# Reading an antibody interface with the ubiquitin-like domain of Rhp23

The target is the ubiquitin-like domain of the UV excision repair protein Rhp23 from Schizosaccharomyces pombe: MNLTFKNLQQQKFVISDVSADTKISELKEKIQTQQNYEVERQKLIYSGRILADDKTVGEYNIKEQDFIVCMVSRPKT

The starting binder is an antibody Fv: VH: QVQLQESGPGLVKPSETLSLTCTVSGFSVSSHNWHWVRQAPGKGLEWLGVIYRDKDTDYNTPFTSRLTISVDTSKNQFSLKLSSVTAADTAVYYCARDDLLSFGHWGQGTLVTVSS VL: EIVLTQSPDFQSVTPKEKVTITCRASQSDSLGLHWYQQKPDQSPKLLIKHADILDSGIPSRFSGSGSGTDFTLTINSLEAEDAATYYCQQNDDSPVTFGQGTKLEIK

Modelled complex:
């Protein structure tokens, strides 16, 4: 399935070929490759829940028509 | 405009159940996650719990055995039940909407006094 | 549980002066803290979300900054109407927690 992400600036991007078995950690790696957001600085939020790295897309019941919010933390000072 | 309004009895006897309802206007209760927060007189804010869109709940540790949060989609409301109350449960109770992890909309608050 | 410690607990300030309130988290908060203003007998009002994003309708004299464990709310030119108690909040990890509050009083 294709998952749509949105940042705080309302900009959207899509990660393709995601399965229910895809781990959130793997999803963050795909985002890093495509968007150049460091994995360690990513937080993914779905339905008001922060997604845990060791869980899968299927465990959160993520629907293809929904948005996932991708927040990238500021670099350390 | 989203509006939240708490309602329920202002006086509850010790050992009984505190029961409050938050009526949501301007938005469907099914579209967001909803929180309860309380504030004892002269004290700070204490988070009680949340009900998620999928009706799952998460409660603050001290309340896990006494707290139930539920939703009634037909009335566009969500509710709080806190059992076995004591004077320590006297507080202003607020309902709040979760807006991407911050609480952007709050009810006006309702004072509940636990007294004989 | 992430404990939030605000500083100071209380501050008496003169109008037009710059005010700084800090909030320290016991663990790193990568999503940034949220800041609320509460006036007597009123519900809390969201000011700043995610460390530095001003909520709609909030005056530009309010700003937020910080990352990791150290966060700051700044009021650049204090108005009399800013007398209130200010709370920081995290919702990065359950349970949701608030700082103990900082009461600002106008001289």
């Amino acid at each position: 399935m294709n998952l749509t992400f949105k940042n705080l600036q309302q900009q959207k991007f899509v990660i393709s070929d995601v399965s229910a078995d895809t781990k959130i950690s793997e999803l963050k790696e795909k985002i890093q490759t495509q968007q150049n957001y460091e994995v360690e600085r990513q937080k993914l939020i779905y339905s008001g829940r922060i997604l845990a790295d060791d869980k899968t897309v299927g465990e959160y019941n993520i629907k293809e028509q929904d948005f996932i919010v991708c927040m990238v933390s500021r670099p350390k000072t | 405009q989203v509006q939240l309004q708490e309602s329920g009895p202002g006086l509850v006897k010790p050992s009984e159940t505190l029961s409050l309802t938050c009526t949501v206007s301007g938005f469907s209760v099914s579209s967001h996650n909803w929180h309860w927060v309380r504030q004892a007189p002269g004290k700070g804010l204490e988070w009680l719990g949340v009900i998620y869109r999928d009706k799952d709940t998460d409660y603050n540790t001290p309340f896990t055995s006494r707290l139930t949060i539920s939703v009634d989609t037909s009335k566009n409301q969500f509710s709080l039940k806190l059992s076995s109350v004591t004077a320590a449960d006297t507080a202003v109770y607020y309902c709040a909407r979760d807006d991407l992890l911050s609480f952007g909309h709050w009810g006006q608050g309702t004072l509940v006094t636990v007294s004989s | 549980e992430i404990v939030l410690t605000q500083s100071p607990d209380f501050q008496s300030v003169t109008p037009k002066e710059k005010v700084t309130i800090t909030c320290r988290a016991s663990q790193s908060d990568s999503l940034g803290l949220h800041w609320y203003q509460q006036k007597p007998d009123q519900s809390p009002k969201l000011l700043i979300k995610h460390a530095d994003i001003l909520d709609s309708g909030i005056p530009s004299r309010f700003s937020g900054s910080g990352s990791g464990t150290d966060f700051t709310l700044t009021i650049n030119s204090l108005e009399a109407e800013d007398a209130a108690t200010y709370y920081c909040q995290q919702n990065d990890d359950s349970p949701v927690t608030f700082g103990q509050g900082t009461k600002l009083e106008i001289k």

H: and L: mark the antibody's heavy and light chains, each numbered sequentially, and target residues have no prefix. All structures and binding effects here are computed, and none has been tested by experiment.

The site is a hydrophobic patch formed by Ile45, Val69 and Met71 on the target's strands and Ile50 on a loop, bordered by positively charged Lys43, Arg49 and Arg74. At the start, H:Leu100, H:Leu101, L:Leu31 and L:His50 cover the patch. H:Asp54 and H:Asp56 form salt bridges with Arg49, L:Asp52 pairs with Arg74, and H:Asn33 hydrogen-bonds to the backbone of Ser47.

Each mutant is made from the current lead, initially this Fv, and compared with it.

## CDR-L3 and CDR-L1

Is L:Asp93Glu, in CDR-L3, deleterious to binding?

Prediction: no, it is neutral. The mutation keeps the negative charge and adds a methylene group, but neither side chain makes lasting contact with the target. The starting design remains the lead.

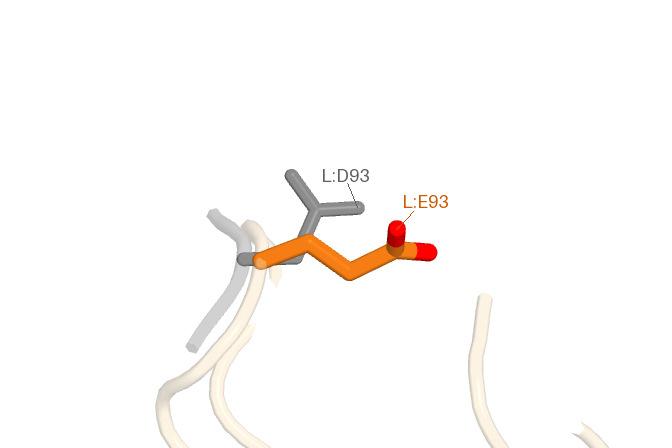
L:Asp93Glu, with the old side chain in gray and the new in orange; target residues, blue in other close-ups, are too distant to appear. Here and below, any dashes link polar atoms that lie close in one sampled model; the text goes by what most predictions agree on, which may be fewer bonds.

Is L:Gly32Ile, in CDR-L1, a neutral change as far as binding goes?

Prediction: no, it is beneficial, and this mutant becomes the lead. Glycine has no stable contact, whereas isoleucine rests against Lys43 and Met71, whose long side chains offer nonpolar surface.

The neighbors change too. L:Asp29 gains packing and a salt bridge with Lys76, L:Asp92 pairs with Lys43, and L:Leu31 lets go of Lys43, Ile50 and Met71. The benefit may therefore come from both new packing and a repositioned loop.

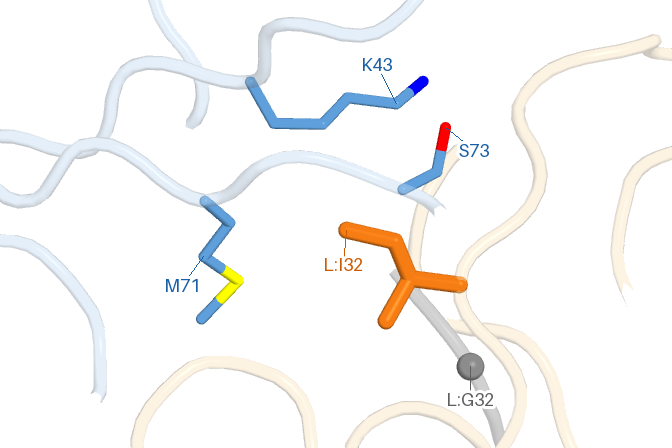
L:Gly32Ile with target residues Lys43, Met71 and Ser73.

## CDR-H2 and the light-chain rim

Is the H:Arg53Ser mutant, altered in CDR-H2, expected to bind more strongly?

Prediction: no, it appears comparable, so arginine stays. Arginine lies against Ser47, while the shorter serine only grazes it. That packing, and the positive charge, seem to bring little net benefit.

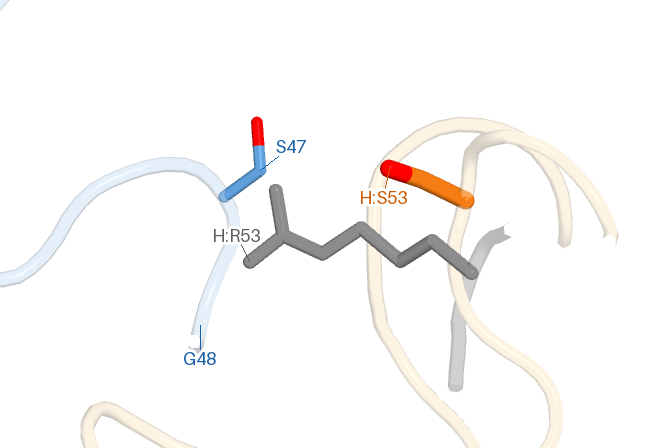
H:Arg53Ser beside target residues Ser47 and Gly48.

With L:Ile32 now in place, is L:Asp93Glu enhancing, neutral or detrimental for affinity?

Prediction: neutral again. Neither acid engages the target in this background either, and the mutation is left behind.

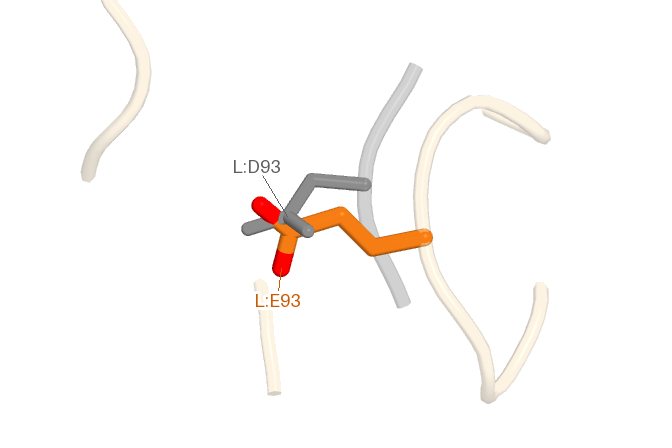
L:Asp93Glu, with no target residue near enough to draw.

Claim: the CDR-H2 mutant H:Tyr52Lys and the current lead bind about equally. True or false?

Prediction: false; the mutant binds worse and is dropped. Tyrosine lies against Arg49, whereas lysine puts a positive charge close to that positive side chain. Repulsion and the loss of the ring are the likely causes. H:Leu100 also loses a contact it has with Met71 in the lead.

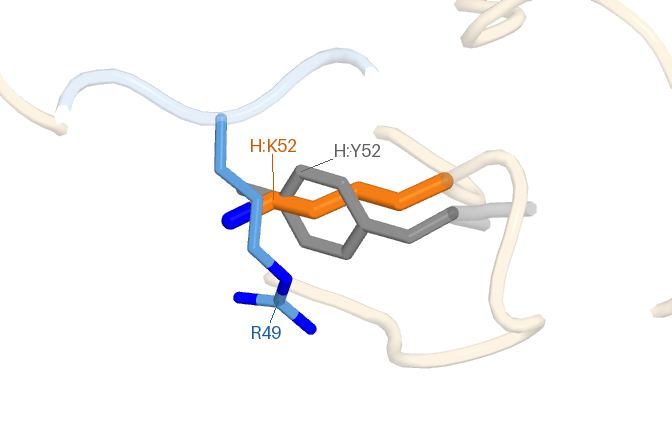
H:Tyr52Lys next to target residue Arg49.

## The hydrophobic patch and its borders

Is L:Ile53Thr, in CDR-L2, deleterious to binding?

Prediction: no, it is neutral, and the lead is unchanged. Isoleucine only brushes Leu8, and the smaller, more polar threonine has no persistent contact. There is probably little to lose from so marginal an interaction.

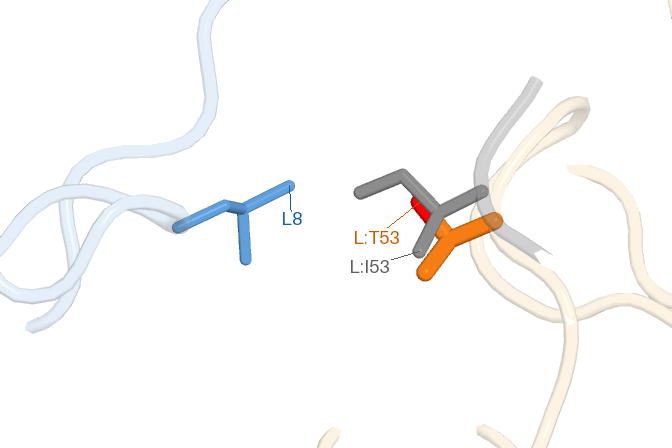
L:Ile53Thr with target residue Leu8.

Is H:Leu100Met, in CDR-H3, a neutral change?

Prediction: no, it is detrimental, so leucine stays. Both side chains sit against Val69 and Met71, so the contacts do not explain the difference. One possibility is that flexible methionine pays more to hold a pose than branched leucine does.

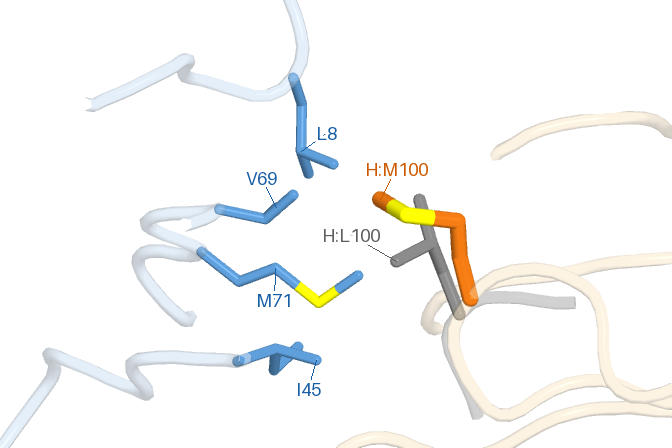
H:Leu100Met among target residues Leu8, Ile45, Val69 and Met71.

Is the H:Tyr52Phe mutant expected to bind more strongly?

Prediction: no, it appears comparable, and tyrosine is retained. Phenylalanine keeps the packing against Arg49, suggesting that the ring matters more than the hydroxyl. H:Leu100 parts from Met71 here too, so that loss alone is unlikely to explain the lysine result.

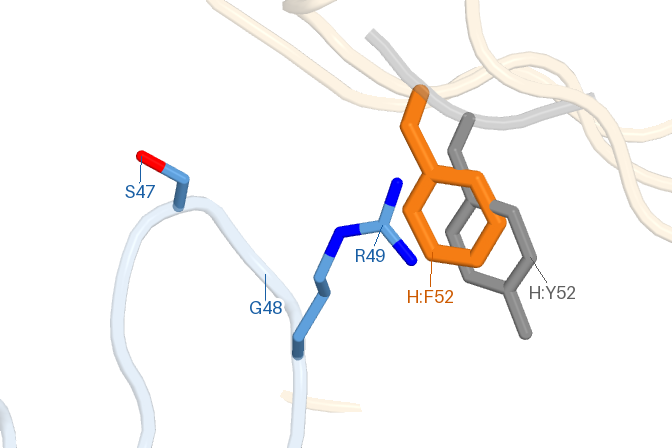
H:Tyr52Phe with target residues Ser47, Gly48 and Arg49.

How would you classify L:Asp52Thr, in CDR-L2: enhancing, neutral or detrimental?

Prediction: neutral, and the lead keeps aspartate. The salt bridge with Arg74 disappears, and threonine makes no contact in its place. A salt bridge can be worth little when its attraction barely repays the cost of removing water from the charges, which may be the case here.

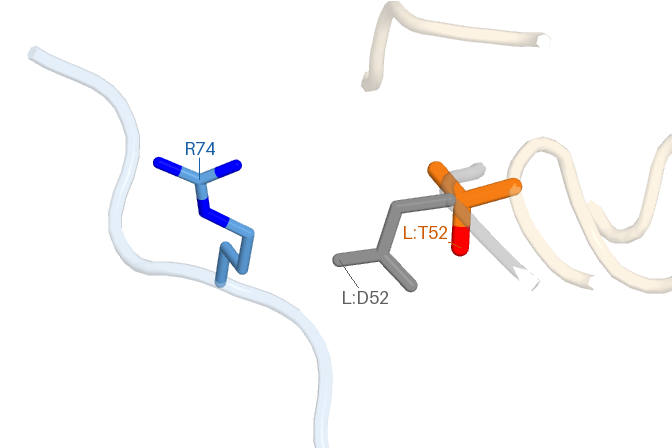
L:Asp52Thr with target residue Arg74.

## The light-chain loops around Lys43 and Met71

Claim: the CDR-L3 mutant L:Asn91Arg binds about as well as the current lead. True or false?

Prediction: true, about equally, and it is not carried forward. Asparagine skims Ile50, and arginine only skims Gly48 and Ile50. Elsewhere, H:Leu101 meets Gly48, L:Ile32 meets Ile50 and L:Ser30 hydrogen-bonds to Ser73, while H:Leu100 leaves Met71. Added contacts need not add up to better predicted binding.

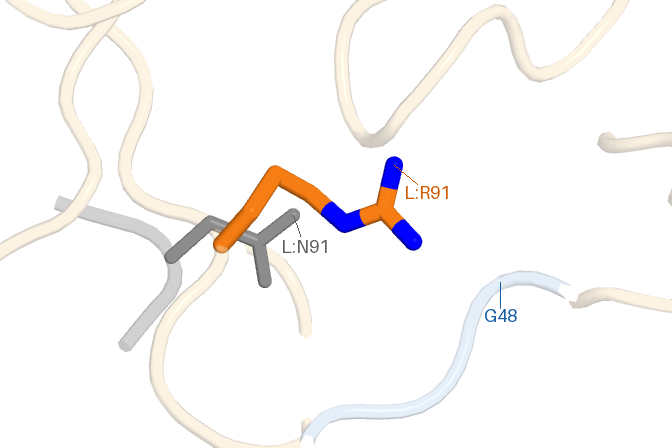
L:Asn91Arg near target residue Gly48.

Is L:Leu31Ile, in CDR-L1, deleterious to binding?

Prediction: no, it is neutral, and the lead stands. L:Leu31 has had no firm contact since L:Ile32 arrived, and an isomer of the same size does not restore one.

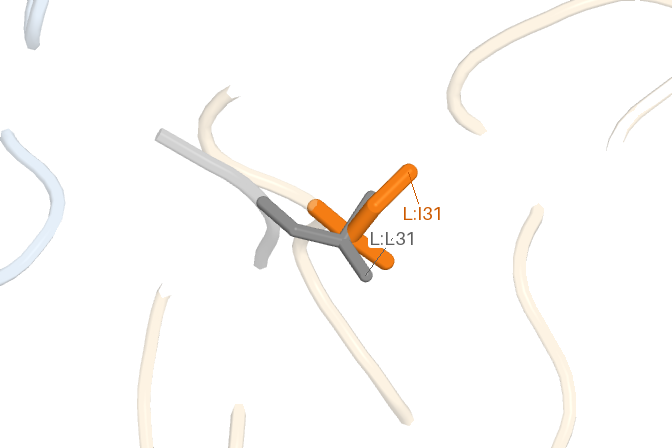
L:Leu31Ile, with no target residue within drawing range.

Is the neighboring L:Ser30Thr a neutral change?

Prediction: yes, neutral, so serine stays. Serine lightly touches Glu40, Lys43 and Ser73, whereas threonine hydrogen-bonds to Lys43. The new bond may simply replace one with water.

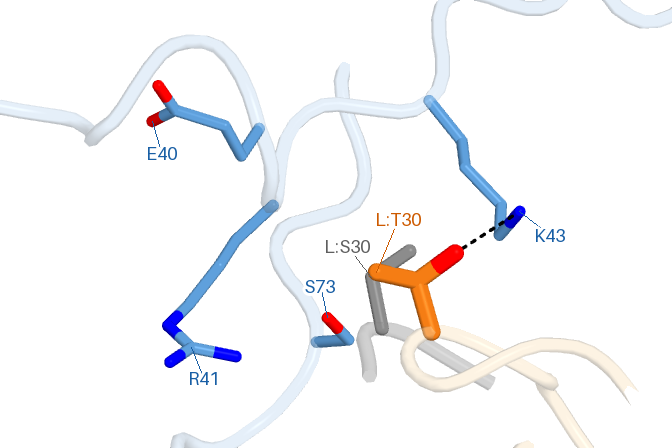
L:Ser30Thr with target residues Glu40, Arg41, Lys43 and Ser73.

Is the L:Leu31Trp mutant expected to bind more strongly?

Prediction: yes, it appears to, and it becomes the lead. Where leucine makes no lasting contact, tryptophan spreads across Lys43, Met71, Val72 and Ser73. Its broad ring plausibly reaches surface that leucine and isoleucine miss in this background. That seems to outweigh the packing lost between H:Leu100 and Met71, H:Leu101 and Ile45, and L:Asp29 and Lys76.

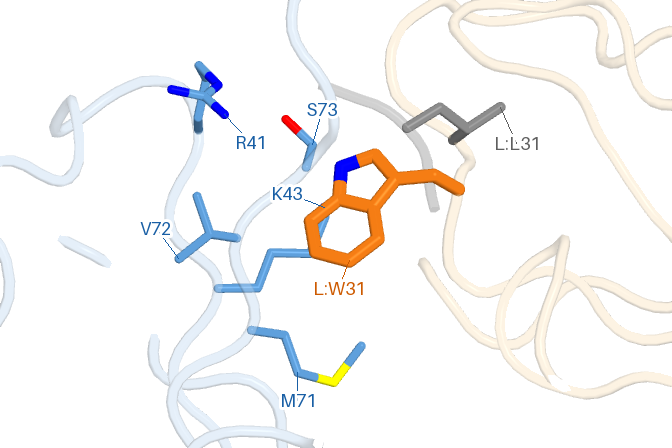
L:Leu31Trp with target residues Arg41, Lys43, Met71, Val72 and Ser73.

Is the effect of L:Ala51Leu, in CDR-L2, enhancing, neutral or detrimental?

Prediction: enhancing, and the mutation joins the lead. Neither alanine nor leucine holds a contact with the target, yet H:Leu100 regains Met71 and H:Leu101 settles against Ile45 and Gly48. The effect is presumably indirect, with the larger side chain adjusting how the antibody's loops sit, although the contacts do not reveal how.

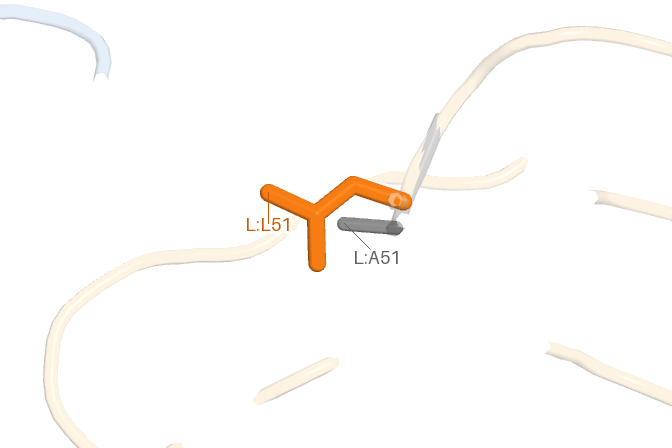
L:Ala51Leu, with no target residue close enough to show.

Claim: the CDR-L1 mutant L:Ile32Leu and the current lead bind about equally. True or false?

Prediction: false; the mutant binds far worse, and isoleucine stays. In this lead, isoleucine rests only against Lys43, while leucine also reaches Ile50 and Met71. However, H:Leu100 loses Met71, L:Ile53 loses its packing against Leu8, and the backbone hydrogen bond between L:Asp29 and Lys43 breaks. Moving the side chain's branch point may displace its neighbors, though that is an uncertain explanation for so large a drop.

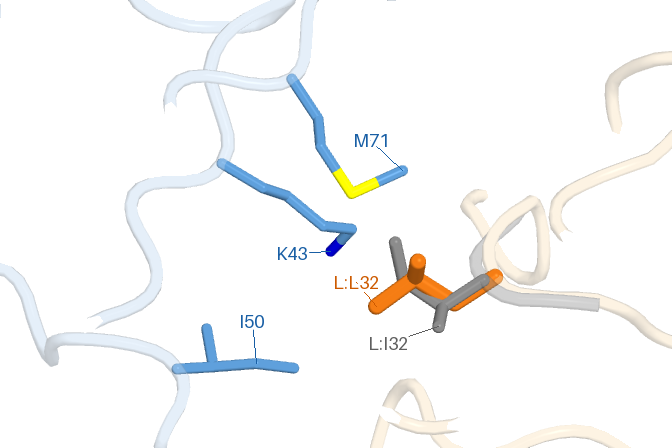
L:Ile32Leu with target residues Lys43, Ile50 and Met71.

## The whole interface

The best design carries L:Leu31Trp, L:Gly32Ile and L:Ala51Leu: VH: QVQLQESGPGLVKPSETLSLTCTVSGFSVSSHNWHWVRQAPGKGLEWLGVIYRDKDTDYNTPFTSRLTISVDTSKNQFSLKLSSVTAADTAVYYCARDDLLSFGHWGQGTLVTVSS VL: EIVLTQSPDFQSVTPKEKVTITCRASQSDSWILHWYQQKPDQSPKLLIKHLDILDSGIPSRFSGSGSGTDFTLTINSLEAEDAATYYCQQNDDSPVTFGQGTKLEIK

It is predicted to bind far better than the starting Fv, and its interface is modeled with confidence.

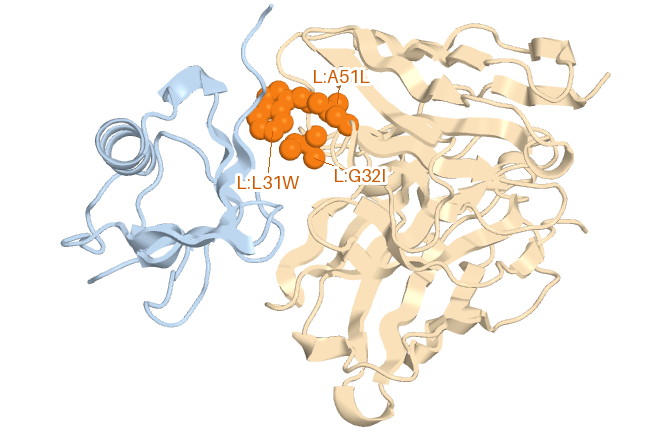
The final complex, with the target in pale blue, the binder in pale orange and the side chains that differ from the start as orange spheres.

So what does this target want from a binder? The predictions favor nonpolar side chains of particular shapes. These are H:Leu100 and H:Leu101 over the patch around Ile45, a broad L:Trp31 across Lys43 and Met71 through Ser73, and a beta-branched L:Ile32 against Lys43. L:Leu51 appears to help indirectly.

At the border, the models favor an aromatic ring, H:Tyr52 or H:Phe52, against Arg49. Acids meet the target's positive charges, with H:Asp54 and H:Asp56 at Arg49 and L:Asp29 and L:Asp92 at Lys43. No mutant tests those pairs directly, and the bridge to Arg74 looks dispensable.

The predictions argue against lysine in place of the ring beside Arg49, methionine in place of H:Leu100 and, above all, leucine in place of L:Ile32, however conservative that swap looks.